The target was a bacterial NADPH-dependent FMN reductase from Pseudomonadota, with the sequence: MKTLLFVYASQSGHTHALVTAAAAAAGGEDNVAVRVLPALQAGIDDLLACQALVLATPENFGYMAGALKDFLDRTFYPAQGKVEGLPYAVIISAGNDGQGALTAIRRIASGYPLHEALPPLLVKGEVTPQVLAEAAELGATLAAALSIGML

The starting binder was a nanobody (VHH) of 120 residues: ELQLVESGGGLVQAGGSLTVSCAASGRVYEIIISGWSRQAPGKERELVAGITGGGEKMYADTVKGRFTISRDNAKNTLYLQMNSLKPEDTAMYYCAALALSLAGIPGLYWGQGTQVTVSG

Predicted starting complex, target first:
Amino acid sequence: MKTLLFVYASQSGHTHALVTAAAAAAGGEDNVAVRVLPALQAGIDDLLACQALVLATPENFGYMAGALKDFLDRTFYPAQGKVEGLPYAVIISAGNDGQGALTAIRRIASGYPLHEALPPLLVKGEVTPQVLAEAAELGATLAAALSIGML
Amino acid sequence: ELQLVESGGGLVQAGGSLTVSCAASGRVYEIIISGWSRQAPGKERELVAGITGGGEKMYADTVKGRFTISRDNAKNTLYLQMNSLKPEDTAMYYCAALALSLAGIPGLYWGQGTQVTVSG
């Protein structure tokens, strides 16, 4: 059974809502185990145990949330040589365009290296039913593609 | 919405060859990766070959050296050339595409499948 891991940071609840929608939709795939962990509670063992990864964060002050950066700092060197090409996707909740957080995540992810499997979901402004549906579709698609090895 | 239609399945003797085709129609913004999955009775569906939008090809270990994936972009058609077929290659073969809709939303699209049966 393949594992889809969501690692997230959230302050206002916006990012958590998006992750919840994505993970719930991903859970519809019977052959995929879905795990959702706050970034401060996730570590190297969780990363090594998954076959696909979602990194989710608000953009705070043009950057990712500190909790997500902490997860990346703690896992980068222990993961070397062990996660090459692991597929990942990004969810960002931002008041602006989210590009600072996205650029930072991509730079760090390339050093593992991870493989960016899908374009990021960048949510600007409020979390509406429409963006929750987009998050759900991202989660369902990742789980389905993972289940058949198309990541 | 993207639609995929497979053809070319059939009965073939062990050691033989067969080509299956997948015609794609409909409107999407981008196909990220397309490929062939198979499902034998009692087994999970597995990807046997894939090709990215940029032309990079990938194969399951069980078919490397025997199967070749290719794409004709002018005809929107994906091909799987299967050589040196074995009875364990018997399965329903499905065309699949990971694509972005015109709204930029990712989705996984499937055809209905074409049966390949290898006897002997």

The site on the target was largely nonpolar. It comprised the helical residues E134, E137, L138, T141, A144, A145 and I148, together with the loop residues A117 to P119 and G149 to L151. Residues are numbered sequentially along each chain, not by an antibody scheme.

In the starting design, CDR3 supplied most of the interface. Binder L98 lay against target L118, L100 against P119, I105 against E134 and E137, and L108 against A144 and I148. Binder P106 met target L118, L138 and T141. Target M150 was contacted by the binder's A96 in CDR3, I33 in CDR1 and L47 in the framework, while framework W110 rested on target I148.

All structures were generated by a model and all binding effects predicted from them, with nothing measured. Each mutant carried a substitution in the binder and was compared with its parent, the best design up to that point.

The substitution P106D, in CDR3, was predicted to impair binding severely. The proline ring had sat against target L118, L138 and T141, and its backbone had formed a hydrogen bond with T141. With aspartate there, the model could not place the binder reliably. A carboxylate is costly to bury among leucines, and losing the ring may also have loosened the loop.

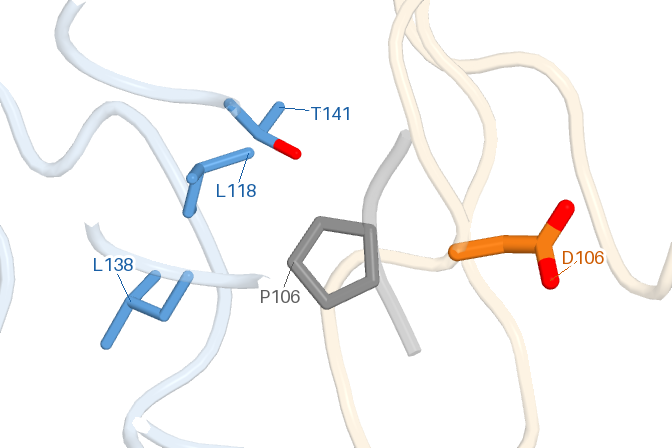
P106D is overlaid on the parent's pose beside target L118, L138 and T141, with the old side chain in gray, the new one in orange and target residues in blue. In every panel, a dashed line is a polar contact in that particular model; the text goes by what most predictions agree on, which may be fewer bonds.

P106A scored far below the parent. Again no dependable binding geometry emerged to replace the proline's contacts. Since alanine is small and uncharged, buried charge could not be the whole explanation at this position. The ring's packing surface, its restraint on the backbone, or both probably mattered.

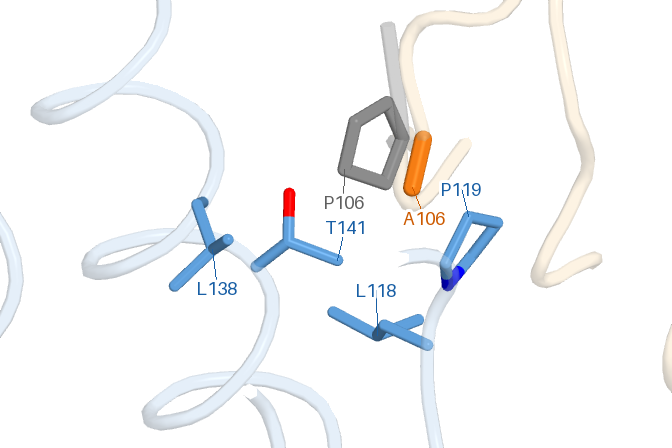
P106A is shown with target L118, P119, L138 and T141.

Elsewhere in CDR3, L100I left predicted affinity essentially unchanged. Leucine had rested on target P119, and isoleucine did the same. The two are equal in size and differ in where they branch, a difference this contact apparently tolerated. The starting design remained the parent.

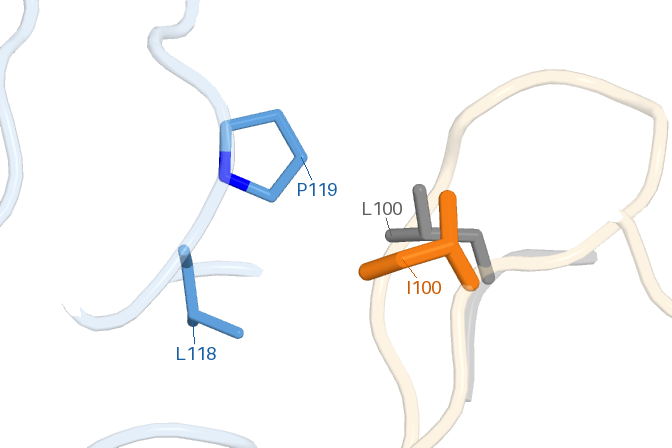
L100I is shown beside target L118 and P119.

L100V was predicted to improve binding. The smaller valine kept the contact with target P119, and nearby binder L98 gained one with target A145. Branching at the β-carbon was unlikely to be sufficient, because isoleucine shares it. More plausibly, the shorter side chain let CDR3 settle closer to the helix. This mutant became the parent.

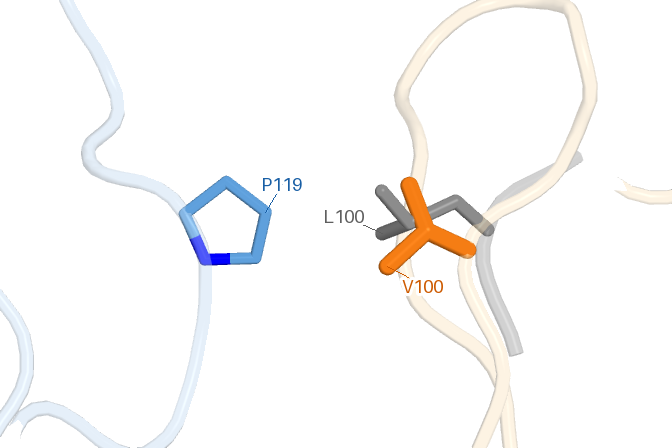
L100V is shown against target P119.

With L108R, in CDR3, the binder was much less likely to bind, by the model. Leucine had covered target A144 and I148, whereas the arginine mutant had no well-defined position on the target. Those nonpolar side chains offer nothing to compensate a guanidinium group for lost water, which may explain the result.

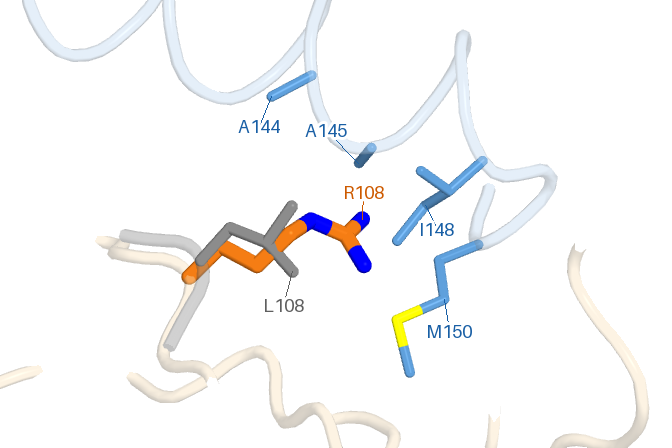
L108R is overlaid on the parent's pose near target A144, A145, I148 and M150.

Predicted affinity was lower for the CDR3 mutant L98I. In the parent, leucine spanned target L118 in a loop and A145 in a helix. Isoleucine kept A145 but exchanged L118 for M150. As size and hydrophobicity hardly changed, the cost probably came from shape, with leucine's more distant branch better placed to reach L118.

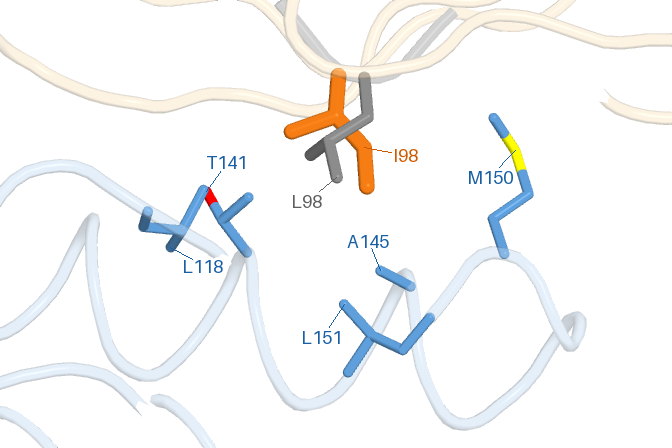
L98I is shown among target L118, T141, A145, M150 and L151.

G35Y, in CDR1, scored far below the parent. Glycine had only grazed target M150, and with tyrosine the model found no convincing arrangement of the complex. A residue with little contact can matter for the room it leaves, and an aromatic ring here probably intruded on the space that M150 occupied.

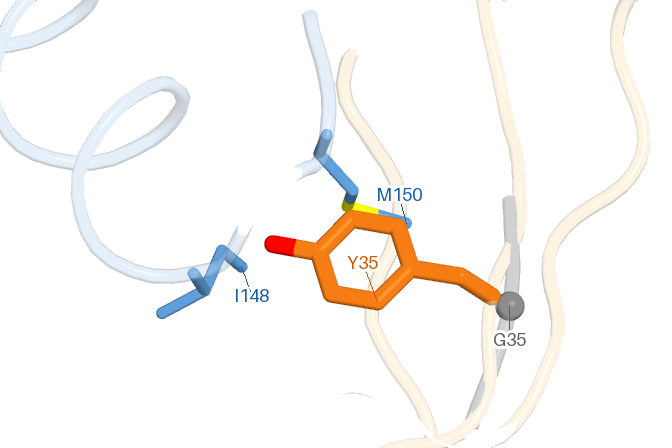
G35Y is overlaid on the parent's pose beside target I148 and M150.

Another CDR1 substitution, I32Y, was predicted to impair binding greatly. Isoleucine had been at the limit of contact with target A117 and L118. Tyrosine pressed against L118 and P119, but binder L47 lost a contact it had in the parent with target G149. The bulky ring may have shifted the binder, gaining local contact at the expense of the overall fit.

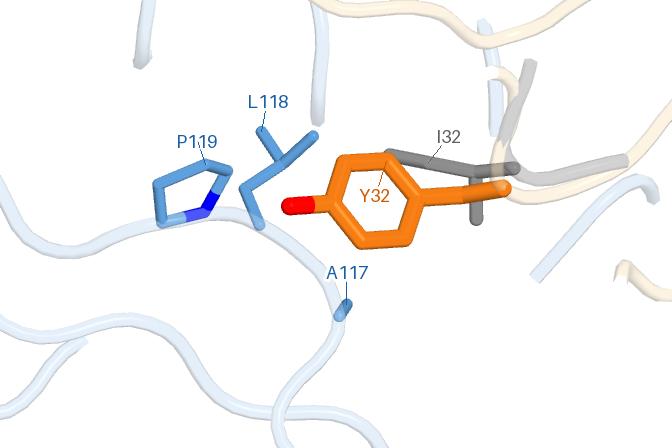
I32Y is shown with target A117, L118 and P119.

Y29R, also in CDR1, made the nanobody more likely to bind, by the model. Neither tyrosine nor arginine touched the target consistently, so the contacts did not explain the gain. An indirect effect on loop conformation or surface charge was possible. Y29R was carried forward, making L100V+Y29R the parent.

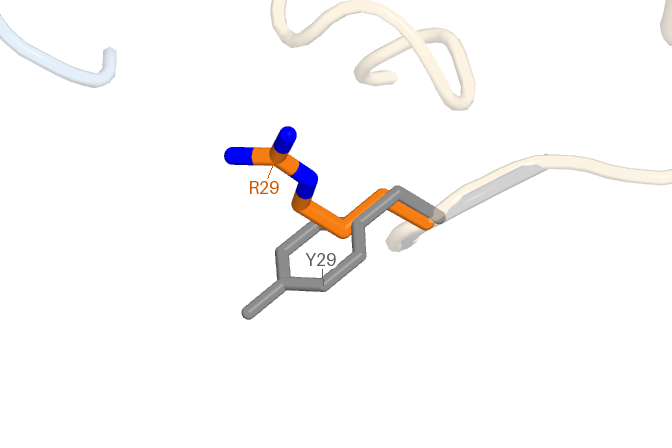
Y29R is shown with no target residue near enough to be drawn.

For L108A, predicted affinity was much lower than the parent's. The leucine that had lain across target A144 and I148 was cut back to a methyl group, and the binder's placement became uncertain. Alanine adds neither charge nor bulk, so this result, taken with that for arginine, suggested that leucine's nonpolar packing was itself needed.

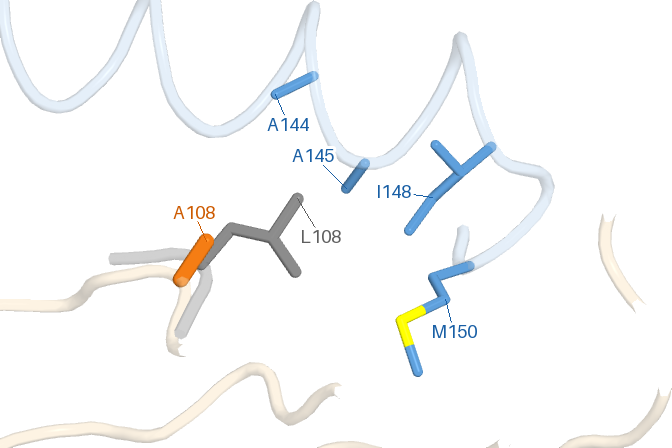
L108A is overlaid on the parent's pose near target A144, A145, I148 and M150.

I32L scored about level with the parent and was not retained. Leucine made a definite contact with target L118, where isoleucine had only brushed A117 and L118. The position seemed to accept an aliphatic side chain of the same size more readily than the larger tyrosine, but the closer contact brought no evident benefit.

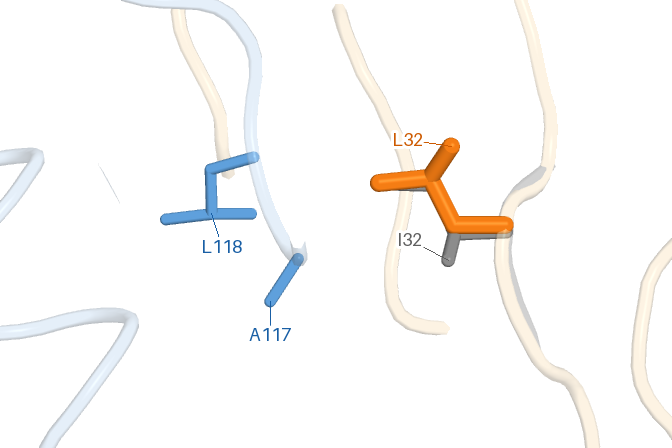
I32L is shown beside target A117 and L118.

At the neighbouring CDR1 position, I33K raised predicted affinity. Lysine preserved isoleucine's contact with target M150 and added a hydrogen bond to the backbone of target L151. Relative to the parent, binder I32 also gained contact with target L118, and binder L47 regained contact with M150. Lysine plausibly suited this spot because its methylene groups can lie along a methionine while its amino group reaches a backbone carbonyl. The parent was now L100V+Y29R+I33K.

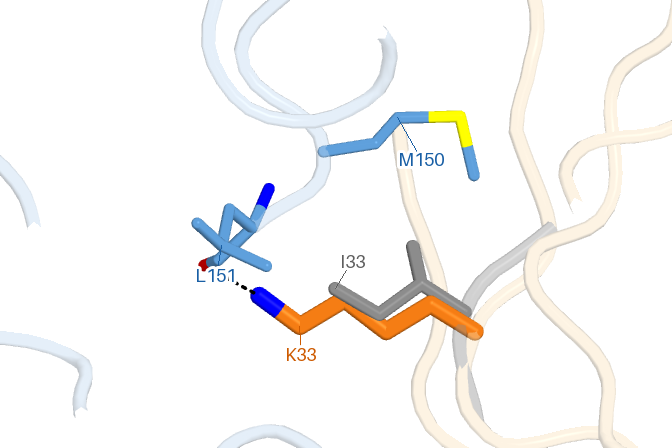
I33K is shown with target M150 and L151.

L108Q was predicted to weaken binding sharply. Leucine had contacted target A144 and I148, while glutamine lay against A144 and A145. Binder R45 came into contact with I148 instead, and binder I32 and L47 lost their respective contacts with target L118 and G149. Glutamine is close to leucine in size, so filling the space was apparently not enough. Its polar amide was probably a poor partner for I148.

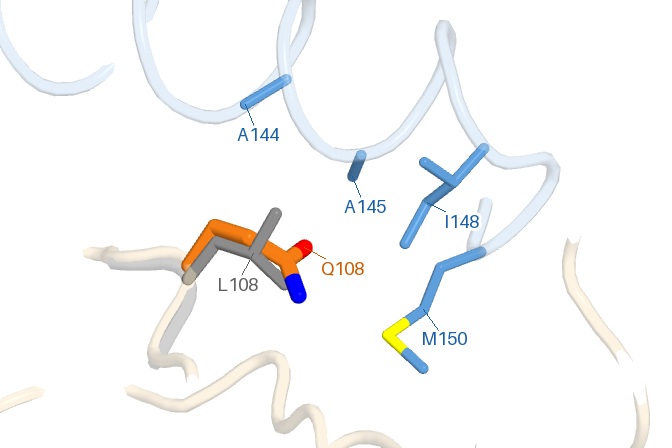
L108Q is shown among target A144, A145, I148 and M150.

The CDR3 mutant I105V was about as likely to bind as the parent, by the model. Isoleucine had reached both E134 and E137 of the target, and the shorter valine reached only E137. The contact with E134 therefore seemed to contribute little. The parent was kept.

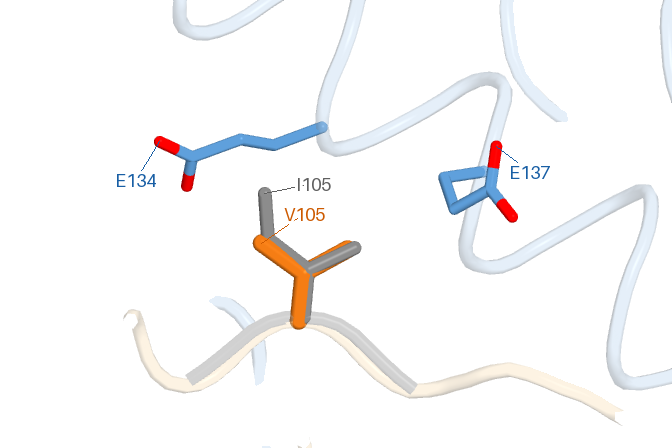
I105V is shown beside target E134 and E137.

P106L gave a much lower predicted affinity. Leucine still touched target L118 and T141, but it lacked proline's contact with L138 and the backbone hydrogen bond to T141. Binder I32 also lost contact with target L118. Together with the aspartate and alanine mutants, this suggested that hydrophobicity alone was insufficient, and that the compact ring held the backbone in a shape that fitted the helix.

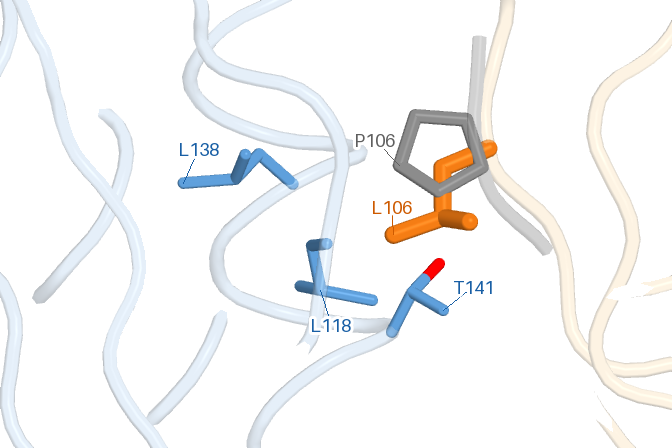
P106L is shown with target L118, L138 and T141.

I105R made no appreciable difference to predicted binding. Like isoleucine, arginine lay against target E134 and E137, and it added a salt bridge with E137. Ion pairs near solvent often yield little net energy, because both partners give up hydration and mobility, and that may have been the case here. The substitution was not carried forward.

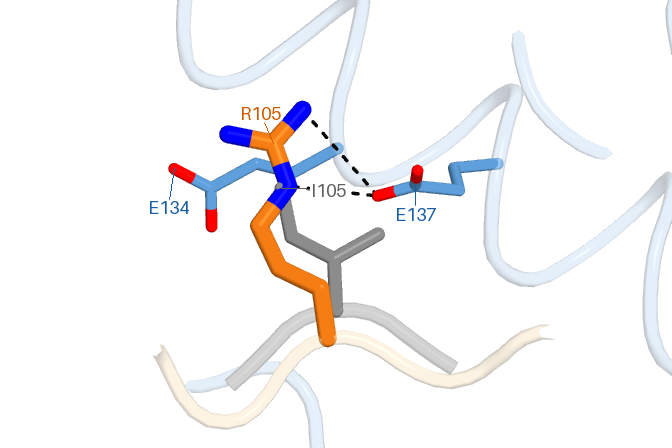
I105R is shown beside target E134 and E137.

A97V, in CDR3, scored about the same as the parent. Alanine and valine both made only marginal contact with target M150, although in the mutant binder K33 lost its hydrogen bond to the backbone of target L151. That loss had no clear cost, which cautioned against crediting the benefit of I33K to the hydrogen bond alone. Alanine was retained.

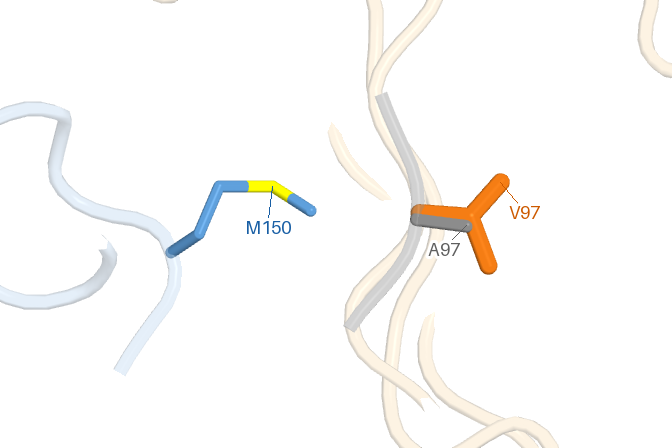
A97V is shown near target M150.

The best design overall was Y29R+I33K+L100V, which scored far above the starting design and had a confidently predicted interface. Its sequence was: ELQLVESGGGLVQAGGSLTVSCAASGRVREIIKSGWSRQAPGKERELVAGITGGGEKMYADTVKGRFTISRDNAKNTLYLQMNSLKPEDTAMYYCAALAVSLAGIPGLYWGQGTQVTVSG

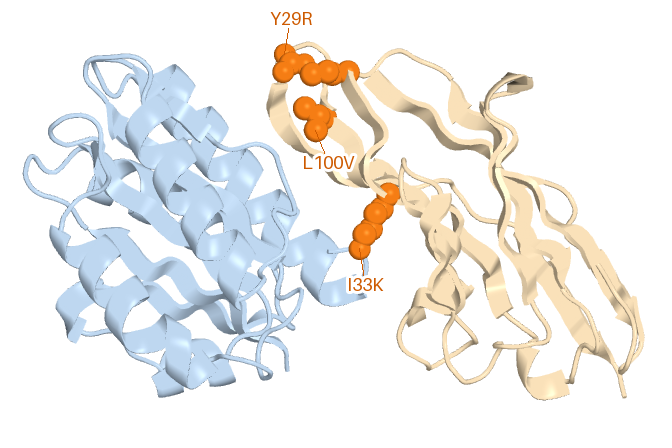
The whole final complex is shown with the target in pale blue, the binder in pale orange and the side chains introduced by Y29R+I33K+L100V as orange spheres.

Against this target, the predictions favored a closely fitted, nonpolar CDR3 anchored at binder positions 106 and 108. Position 106 called for proline, set against target L118, L138 and T141 with a backbone hydrogen bond to T141. Position 108 called for leucine over target A144 and I148. Around these anchors, the model preferred leucine at 98 to span target L118 and A145, and the small valine at 100 against target P119. In CDR1 it favored lysine at 33, alongside target M150 and L151, and arginine at 29 for reasons the contacts did not reveal.

Binder position 105 accepted valine or arginine, 97 accepted valine and 32 accepted leucine, all without predicted gain. The changes to avoid, by these predictions, were replacing the proline at 106, putting a charged, polar or very small side chain at 108, moving the branch point at 98, and adding aromatic bulk at 32 or 35.